Substitutions in a minibinder against an archaeal nicotinamide-nucleotide adenylyltransferase

The binder covered a mixed surface on nicotinamide-nucleotide adenylyltransferase from Desulfurococcales, where aromatic and aliphatic side chains lay beside exposed backbone and charged loops. It was a helical protein of 74 residues, with the loop between its second and third helices set against that surface.

Target sequence: MNRVLFPGRFQPFHRGHLAVVERLLEEFDEIVVVIGSAQEGFTCRNPFTAGERIEMLTRLFRDEHVFDRVWLIPVPDIYMPMAWTTHVLSLTPRVNAVASGNPHVLELFKWVGFKTVRIEPVEPDKYSGTRIRQLIVEGSEEWRSLVPYTVAEYMEEVGGVERIREVCVDEHSRNRR

Starting binder: SGLLMNLINRIFQFFVSKGFLKESDRDALVQVAMEFAFSDLGDDEEEWIRDMFDYIGKQLGLPVTDDDADEFLS

Predicted complex (target, then binder):
Amino acid sequence: MNRVLFPGRFQPFHRGHLAVVERLLEEFDEIVVVIGSAQEGFTCRNPFTAGERIEMLTRLFRDEHVFDRVWLIPVPDIYMPMAWTTHVLSLTPRVNAVASGNPHVLELFKWVGFKTVRIEPVEPDKYSGTRIRQLIVEGSEEWRSLVPYTVAEYMEEVGGVERIREVCVDEHSRNRR
Amino acid sequence: SGLLMNLINRIFQFFVSKGFLKESDRDALVQVAMEFAFSDLGDDEEEWIRDMFDYIGKQLGLPVTDDDADEFLS
Repeated sequence: MNRVLFPGRFQPFHRGHLAVVERLLEEFDEIVVVIGSAQEGFTCRNPFTAGERIEMLTRLFRDEHVFDRVWLIPVPDIYMPMAWTTHVLSLTPRVNAVASGNPHVLELFKWVGFKTVRIEPVEPDKYSGTRIRQLIVEGSEEWRSLVPYTVAEYMEEVGGVERIREVCVDEHSRNRR
Repeated sequence: SGLLMNLINRIFQFFVSKGFLKESDRDALVQVAMEFAFSDLGDDEEEWIRDMFDYIGKQLGLPVTDDDADEFLS
């Protein structure tokens, strides 16, 4: 069994992430998707809870007919530098490699002796969580084209579009003090 | 690691240039940035740096915004 760890925050999961998953499933039997910052939700930078991200991805991967090859593992932050690779790995099934578009994440796993896979960003100026959240705050409908249809449907179902507008305004106002 | 420490030093110099910190605040920033770097599993470098800016601002009580992170990344 050849498994790859793919960590991210997925706030929200977007088409760039999907392209990476599809590419990794060409090289690995299974993907362990780590949903990072699992303790967060209802903030501007982290509008969706871990449970909502699990539901969102479960529906998506069922629609893509790959759910039998995907593990969804929520991992909370612990802010303890010497312990966090062990923390992540203790919560996940065994993996053979770590894949990321973030070279700093890969460097940390290399240091503990893990095989790493560098992911080239897929149109990173277009596909970014920050850009998607900004478009929603601005009232643009362009964000719909940046996420898979299943993800967009879920975001609307849970009131996520309005939530993002509320939490980003509230957080910005609080930070101005 | 050389790559991470180079990034942290660039961030520190940026914060000093913005008037958020003084040179004497280097150790405080390095500690907070290292704490974030070993805790957050961001899949994209630019998003991860934006998240680091937010974390540093909250931990050190600084008025750091997304505009500051965008300026650093530009």

All structures and binding effects were computed in silico, and none was measured. Each mutant carried two binder substitutions and was compared with the baseline, the best design up to that point.

The first mutant changed glutamate 35 to phenylalanine and lysine 58 to arginine, and its predicted interaction lost strength against the baseline. Glu35, in helix 2, had rested on target Tyr79, while Lys58, in helix 3, had no steady partner. The model could not place the mutant confidently, leaving the cause open.

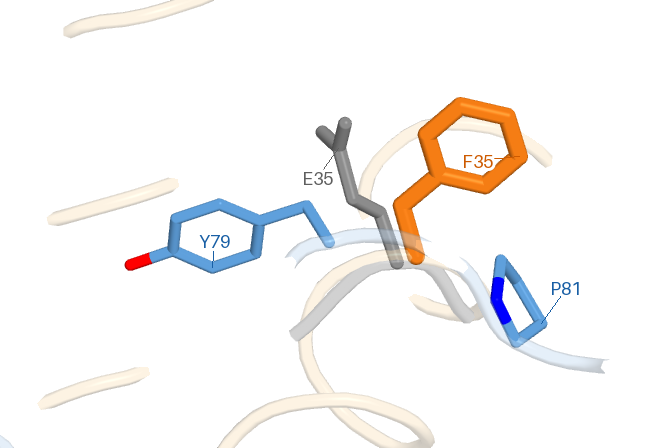
Glutamate 35 to phenylalanine near target Tyr79 and Pro81, with the old side chain gray, the new one orange and target residues blue. The close-ups each come from a single predicted structure, whose polar contacts are dashed; only those that persist from model to model count as bonds in the text.

Changing aspartate 40 to asparagine and isoleucine 56 to leucine kept predicted affinity at about baseline. In the binder's loop, Asp40 had formed a salt bridge with target Arg9 but sat near the like charge of target Asp77. Neutral asparagine only grazed them, so lost attraction and relieved repulsion may have cancelled. Position 56, in helix 3, made no stable contact either way.

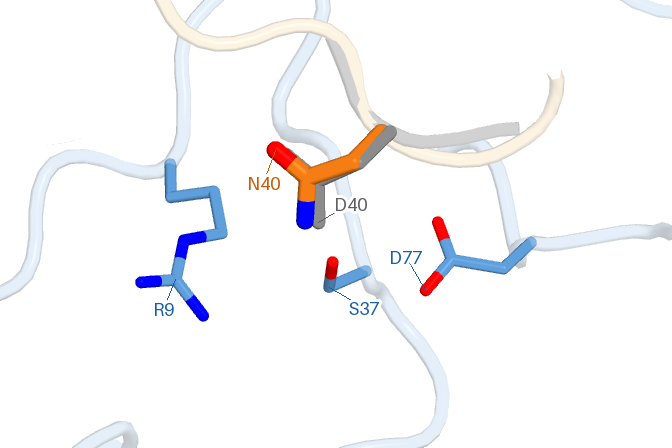
Aspartate 40 to asparagine, with target Arg9, Ser37 and Asp77.

When serine 1 to glutamine and glutamate 46 to lysine were introduced, the computed verdict was improvement. Glu46, in helix 3, had faced the like charge of target Asp125. Lysine turned that repulsion into a salt bridge, and binder Arg50 also paired with Asp125. At the N-terminus, Gln1 kept a hydrogen bond to target Glu107, now through backbone. Both substitutions were carried forward.

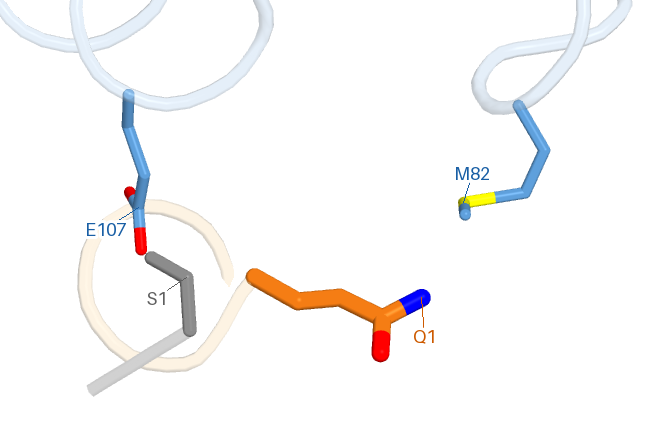
Serine 1 to glutamine, with target Met82 and Glu107.

The mutant with glutamine 1 to serine and isoleucine 56 to leucine roughly matched the new baseline in predicted strength. Ser1 left target Glu107, but binder Leu3 and Leu4 made backbone hydrogen bonds to it instead, and Leu56 stayed clear of the target. This suggested that Lys46 had mattered more than Gln1 in the preceding gain.

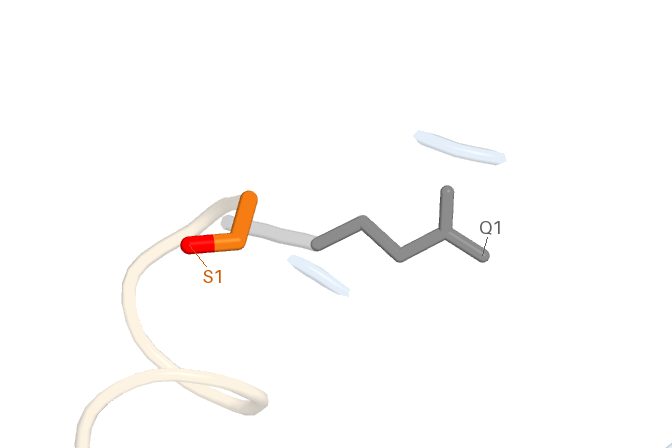
Glutamine 1 to serine, with the old binder laid onto the new pose and no target residue near enough to draw.

Leucine 41 to glycine with glutamate 45 to arginine lowered predicted affinity. Leu41, in the loop, had nestled against target Trp84 and Val105. Glu45, early in helix 3, had lain on target Pro103 and His104, hydrogen bonding to that histidine and to the backbone of Gly101. No reliable placement emerged, but glycine removes a hydrophobic side chain and arginine cannot accept hydrogen bonds as glutamate does.

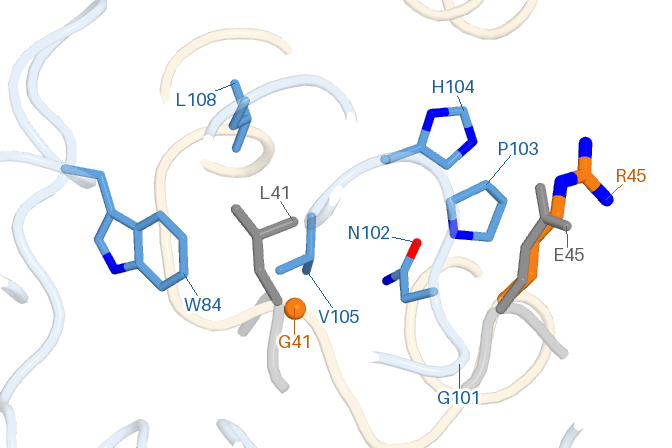
Leucine 41 to glycine and glutamate 45 to arginine, with target Trp84, Gly101 to Val105, and Leu108.

For leucine 4 to phenylalanine and phenylalanine 38 to tryptophan, the predicted verdict was essentially no change. In helix 2, Trp38 kept the old ring's contacts with target Pro81 and Leu108 and added Trp84 and His104. In helix 1, however, Phe4 only brushed target His104, on which leucine had packed. The larger ring at 38 apparently fitted, though the pair brought no net benefit.

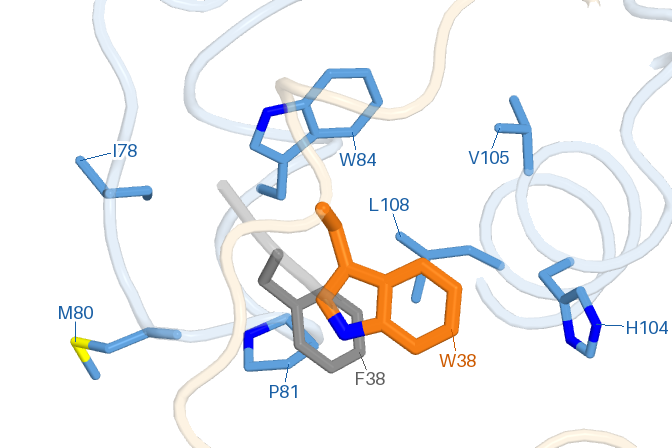
Phenylalanine 38 to tryptophan, with target residues including Pro81, Trp84, His104 and Leu108.

With serine 39 to tyrosine and lysine 58 to histidine, the modelled interaction weakened. Ser39, in helix 2, had fitted against target Asp77 and Tyr79, whereas tyrosine retained only Asp77. Lys58 in this baseline formed a salt bridge with target Glu171, which the shorter, mostly neutral histidine lost. Either change could have been responsible.

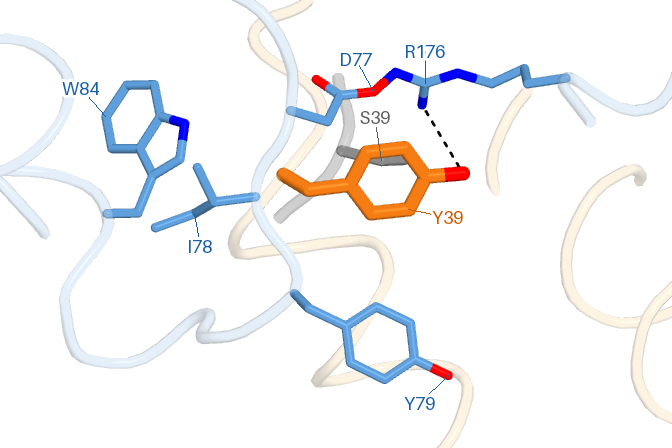
Serine 39 to tyrosine, with target residues including Asp77, Tyr79 and Trp84.

Leucine 41 to histidine together with glutamate 47 to isoleucine sharply lowered predicted affinity. Glu47, in helix 3, had hydrogen bonded to target Ser128 and Thr130, which an isoleucine side chain cannot do. Histidine also brought polarity to a position that had faced target Trp84 and Val105. These explanations remained tentative because the complex could not be modelled with confidence.

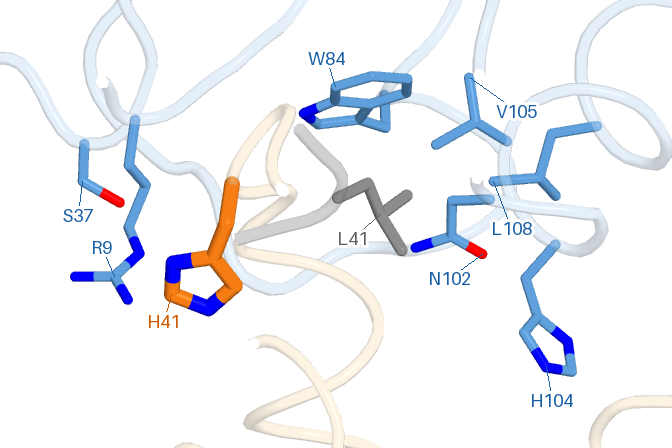
Leucine 41 to histidine, laid onto the earlier design's pose, with target residues including Trp84 and Val105.

Introducing tryptophan 48 to asparagine and arginine 50 to lysine brought a large predicted impairment. Within helix 3, Trp48 had leaned on target His104, and Arg50 had paired with target Asp125 while lying against Thr130. The mutant's position was uncertain. Lysine preserves charge, so losing the broad indole ring was the more obvious suspect, although the two were not separated.

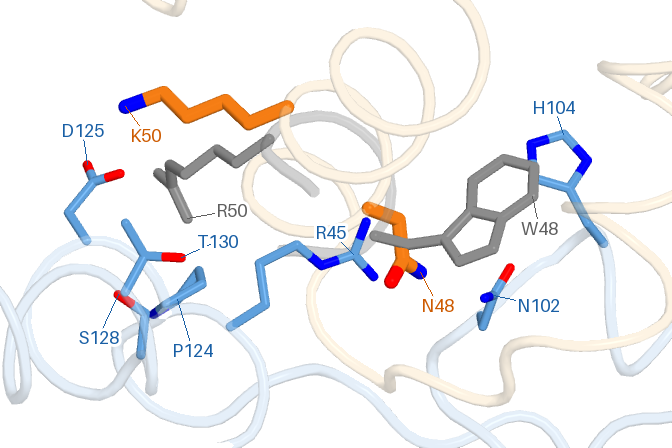
Tryptophan 48 to asparagine and arginine 50 to lysine, with target residues including His104, Asp125 and Thr130.

The mutant carrying glutamate 47 to valine and arginine 50 to glutamine lost predicted strength. Val47 gave up the hydrogen bonds to target Ser128 and Thr130, and Gln50 gave up the salt bridge to target Asp125. Both were left with glancing contacts, consistent with this polar patch preferring long, charged side chains.

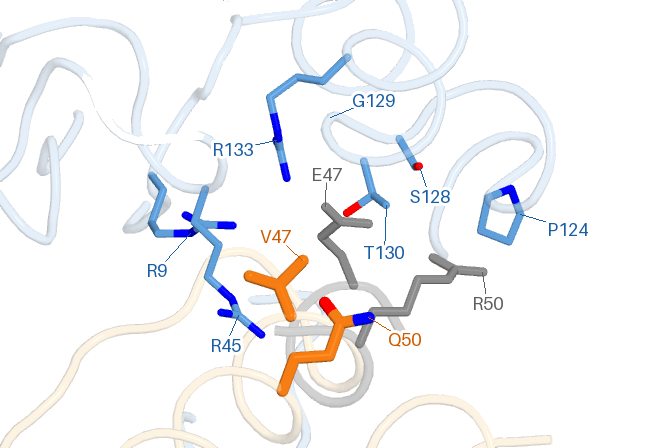
Glutamate 47 to valine and arginine 50 to glutamine, with target residues including Ser128, Gly129 and Thr130.

Aspartate 40 to glutamate with leucine 41 to phenylalanine put predicted affinity below baseline. Phe41 kept target Trp84 and exchanged Val105 for Pro7, Val34 and Val88. Glu40 gained a hydrogen bond to target Ser37, but lost the Arg9 salt bridge and approached the negative Asp77. Poorer charge pairing may have outweighed the new packing, or the ring may have strained the loop.

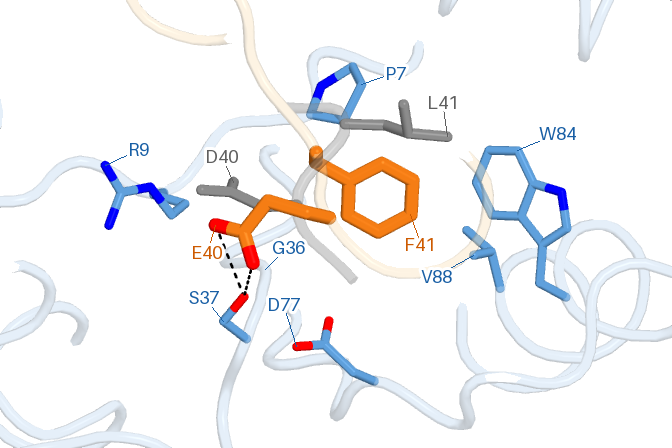
Aspartate 40 to glutamate and leucine 41 to phenylalanine, with target residues including Pro7, Arg9, Asp77 and Trp84.

For glutamate 45 to arginine and lysine 58 to tryptophan, the computed verdict was severe impairment. The substitutions removed the carboxylate that bonded to target His104 and the positive charge that paired with target Glu171. As with the earlier Arg45 mutant, no dependable arrangement was found, which cast suspicion on the shared substitution without isolating it.

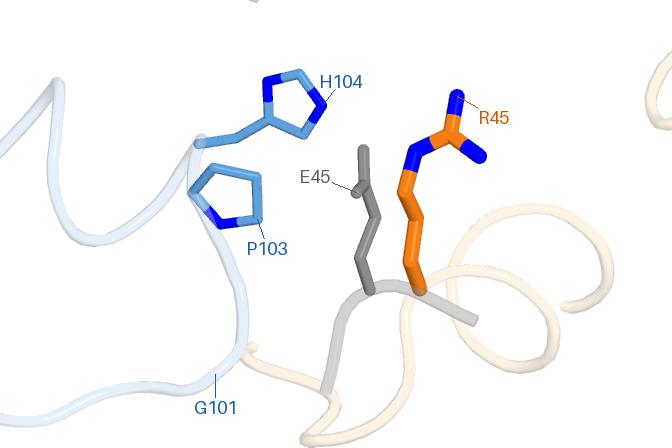
Glutamate 45 to arginine, with target Gly101, Pro103 and His104.

The interaction made with glycine 42 to arginine and glutamate 45 to tyrosine was predicted to be weaker. Gly42, in the loop, had just grazed target Pro7 and Gly8, where a long side chain might not fit. Tyrosine, like arginine, was presumably a poor stand-in for Glu45 beside target His104. Again, the structure was too uncertain to show new contacts.

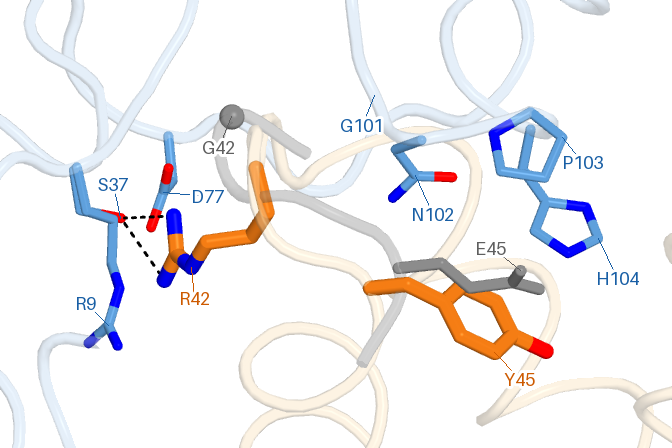
Glycine 42 to arginine and glutamate 45 to tyrosine, with target residues including Arg9 and Gly101 to His104.

Aspartate 43 to serine and aspartate 51 to lysine greatly reduced predicted affinity. Asp43, in the loop, had lightly touched target residues including Gly8, His17 and Asn102. Asp51, in helix 3, had formed salt bridges with target Arg9 and Arg45. The model offered no trustworthy complex, but a lysine facing those arginines would plausibly replace attraction with repulsion.

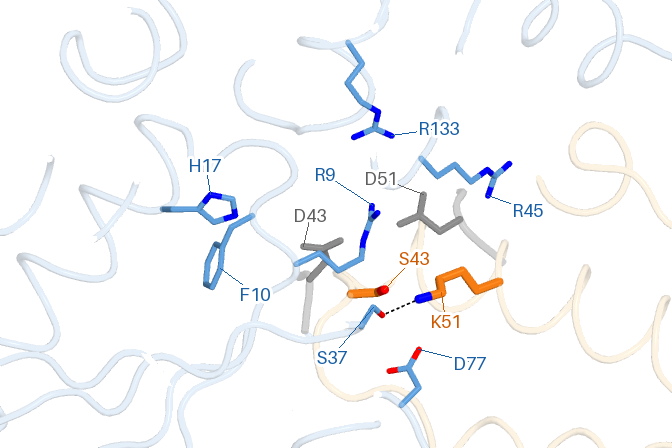
Aspartate 43 to serine and aspartate 51 to lysine, with target residues including Arg9, His17 and Arg45.

With glutamate 35 to aspartate and arginine 50 to histidine, the predicted verdict was impairment. Position 35 only skimmed target Tyr79 before and after. His50 lost the salt bridge to target Asp125 and loosened its hold on Thr130, making it the likelier cause.

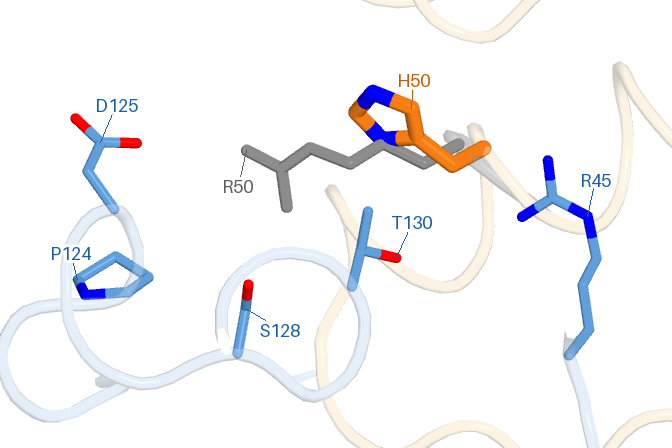
Arginine 50 to histidine, with target residues including Arg45, Asp125 and Thr130.

The mutant with proline 63 to asparagine and alanine 69 to serine gained greatly in predicted strength. Neither position, one in the loop before helix 4 and one within that helix, contacted the target steadily before or after. Elsewhere, binder Phe38 gained packing on target Trp84, and binder Leu3 and Leu4 made backbone bonds to target Glu107, while binder Asp40 lost its salt bridge. These shifts did not explain so large a gain, which may have reflected the binder's own fold. Both substitutions entered the baseline.

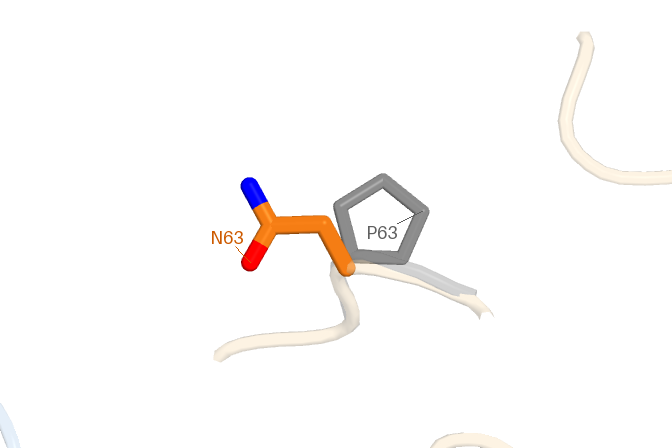
Proline 63 to asparagine, with the old binder laid onto the new pose and no target residue near enough to draw.

Against this baseline, leucine 29 to phenylalanine and aspartate 40 to asparagine steeply lowered predicted affinity. Asn40 kept the hydrogen bond to target Ser37 and shed the repulsion from target Asp77, while position 29, in helix 2, remained off the interface. The contacts gave no explanation. Asn40 had been tolerated in an earlier background, so Phe29 may have disturbed the binder's internal packing.

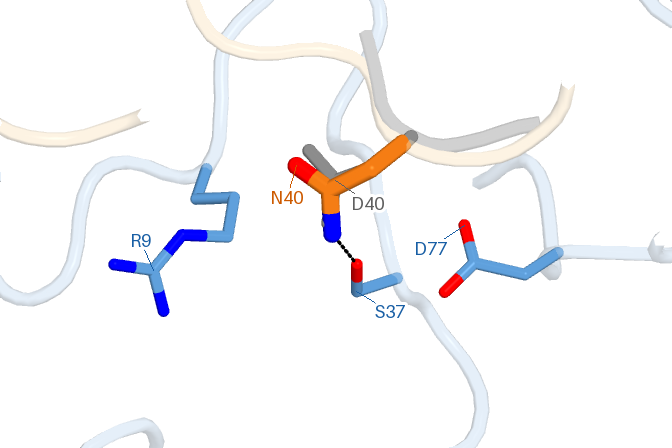
Aspartate 40 to asparagine, with target Arg9, Ser37 and Asp77.

When alanine 37 to proline and glycine 42 to serine were introduced, the computed verdict was a large impairment. The binder shifted, and position 37 moved from grazing target Leu108 to packing on target Asp77. Ser42 lost glycine's backbone hydrogen bond to target Asn102, and binder Ser39 lost its bonds to the backbone of target Ile78 and Tyr79. Proline may have distorted helix 2, and serine may have restricted the loop.

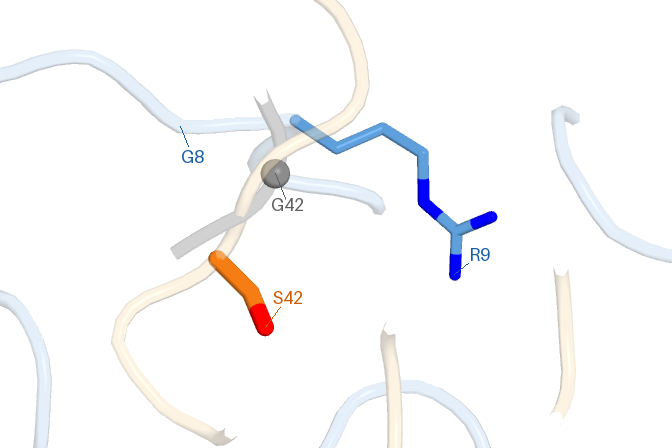
Glycine 42 to serine, with target Gly8 and Arg9.

The best design overall combined serine 1 to glutamine, glutamate 46 to lysine, proline 63 to asparagine and alanine 69 to serine. It was predicted to bind far better than the starting design, with a confidently modelled interface.

Final binder: QGLLMNLINRIFQFFVSKGFLKESDRDALVQVAMEFAFSDLGDDEKEWIRDMFDYIGKQLGLNVTDDDSDEFLS

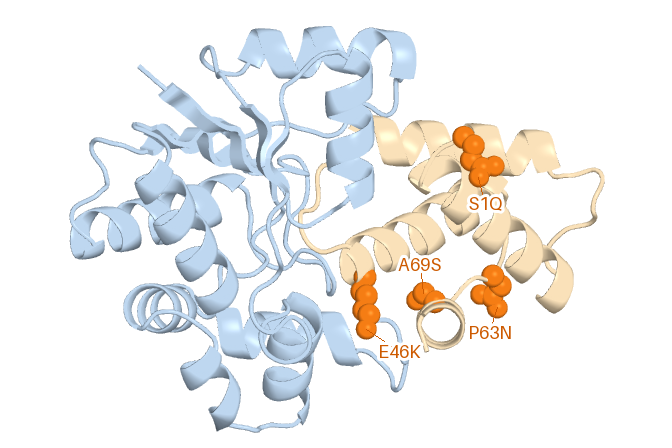
The whole final complex, with the target pale blue, the binder pale orange and side chains that differ from the start as orange spheres.

For this target, the predictions favored hydrophobic anchors flanked by matched charges. On the binder, that meant an aromatic residue at 38 and leucine at 41 around target Trp84, with Trp48 and Glu45 against target His104. Small Ser39 and Gly42 suited the close approach to the target, and Asp43 hydrogen bonded to target His17. Acidic side chains were favored at 47, facing target Thr130, Arg9 and Arg133, and at 51, 54 and 66 around target Arg45. Target Asp125 favored a positive partner, supplied by Lys46. Arg50 also seemed worth keeping, although it made no steady contact in the final model.

The predictions argued against reversing the charge at 45 or 51, placing hydrophobic residues at 47, shrinking Trp48, enlarging Gly42 or putting proline in helix 2. Because substitutions came in pairs, these warnings remained inferences, and positions away from the interface also appeared able to change predicted binding substantially.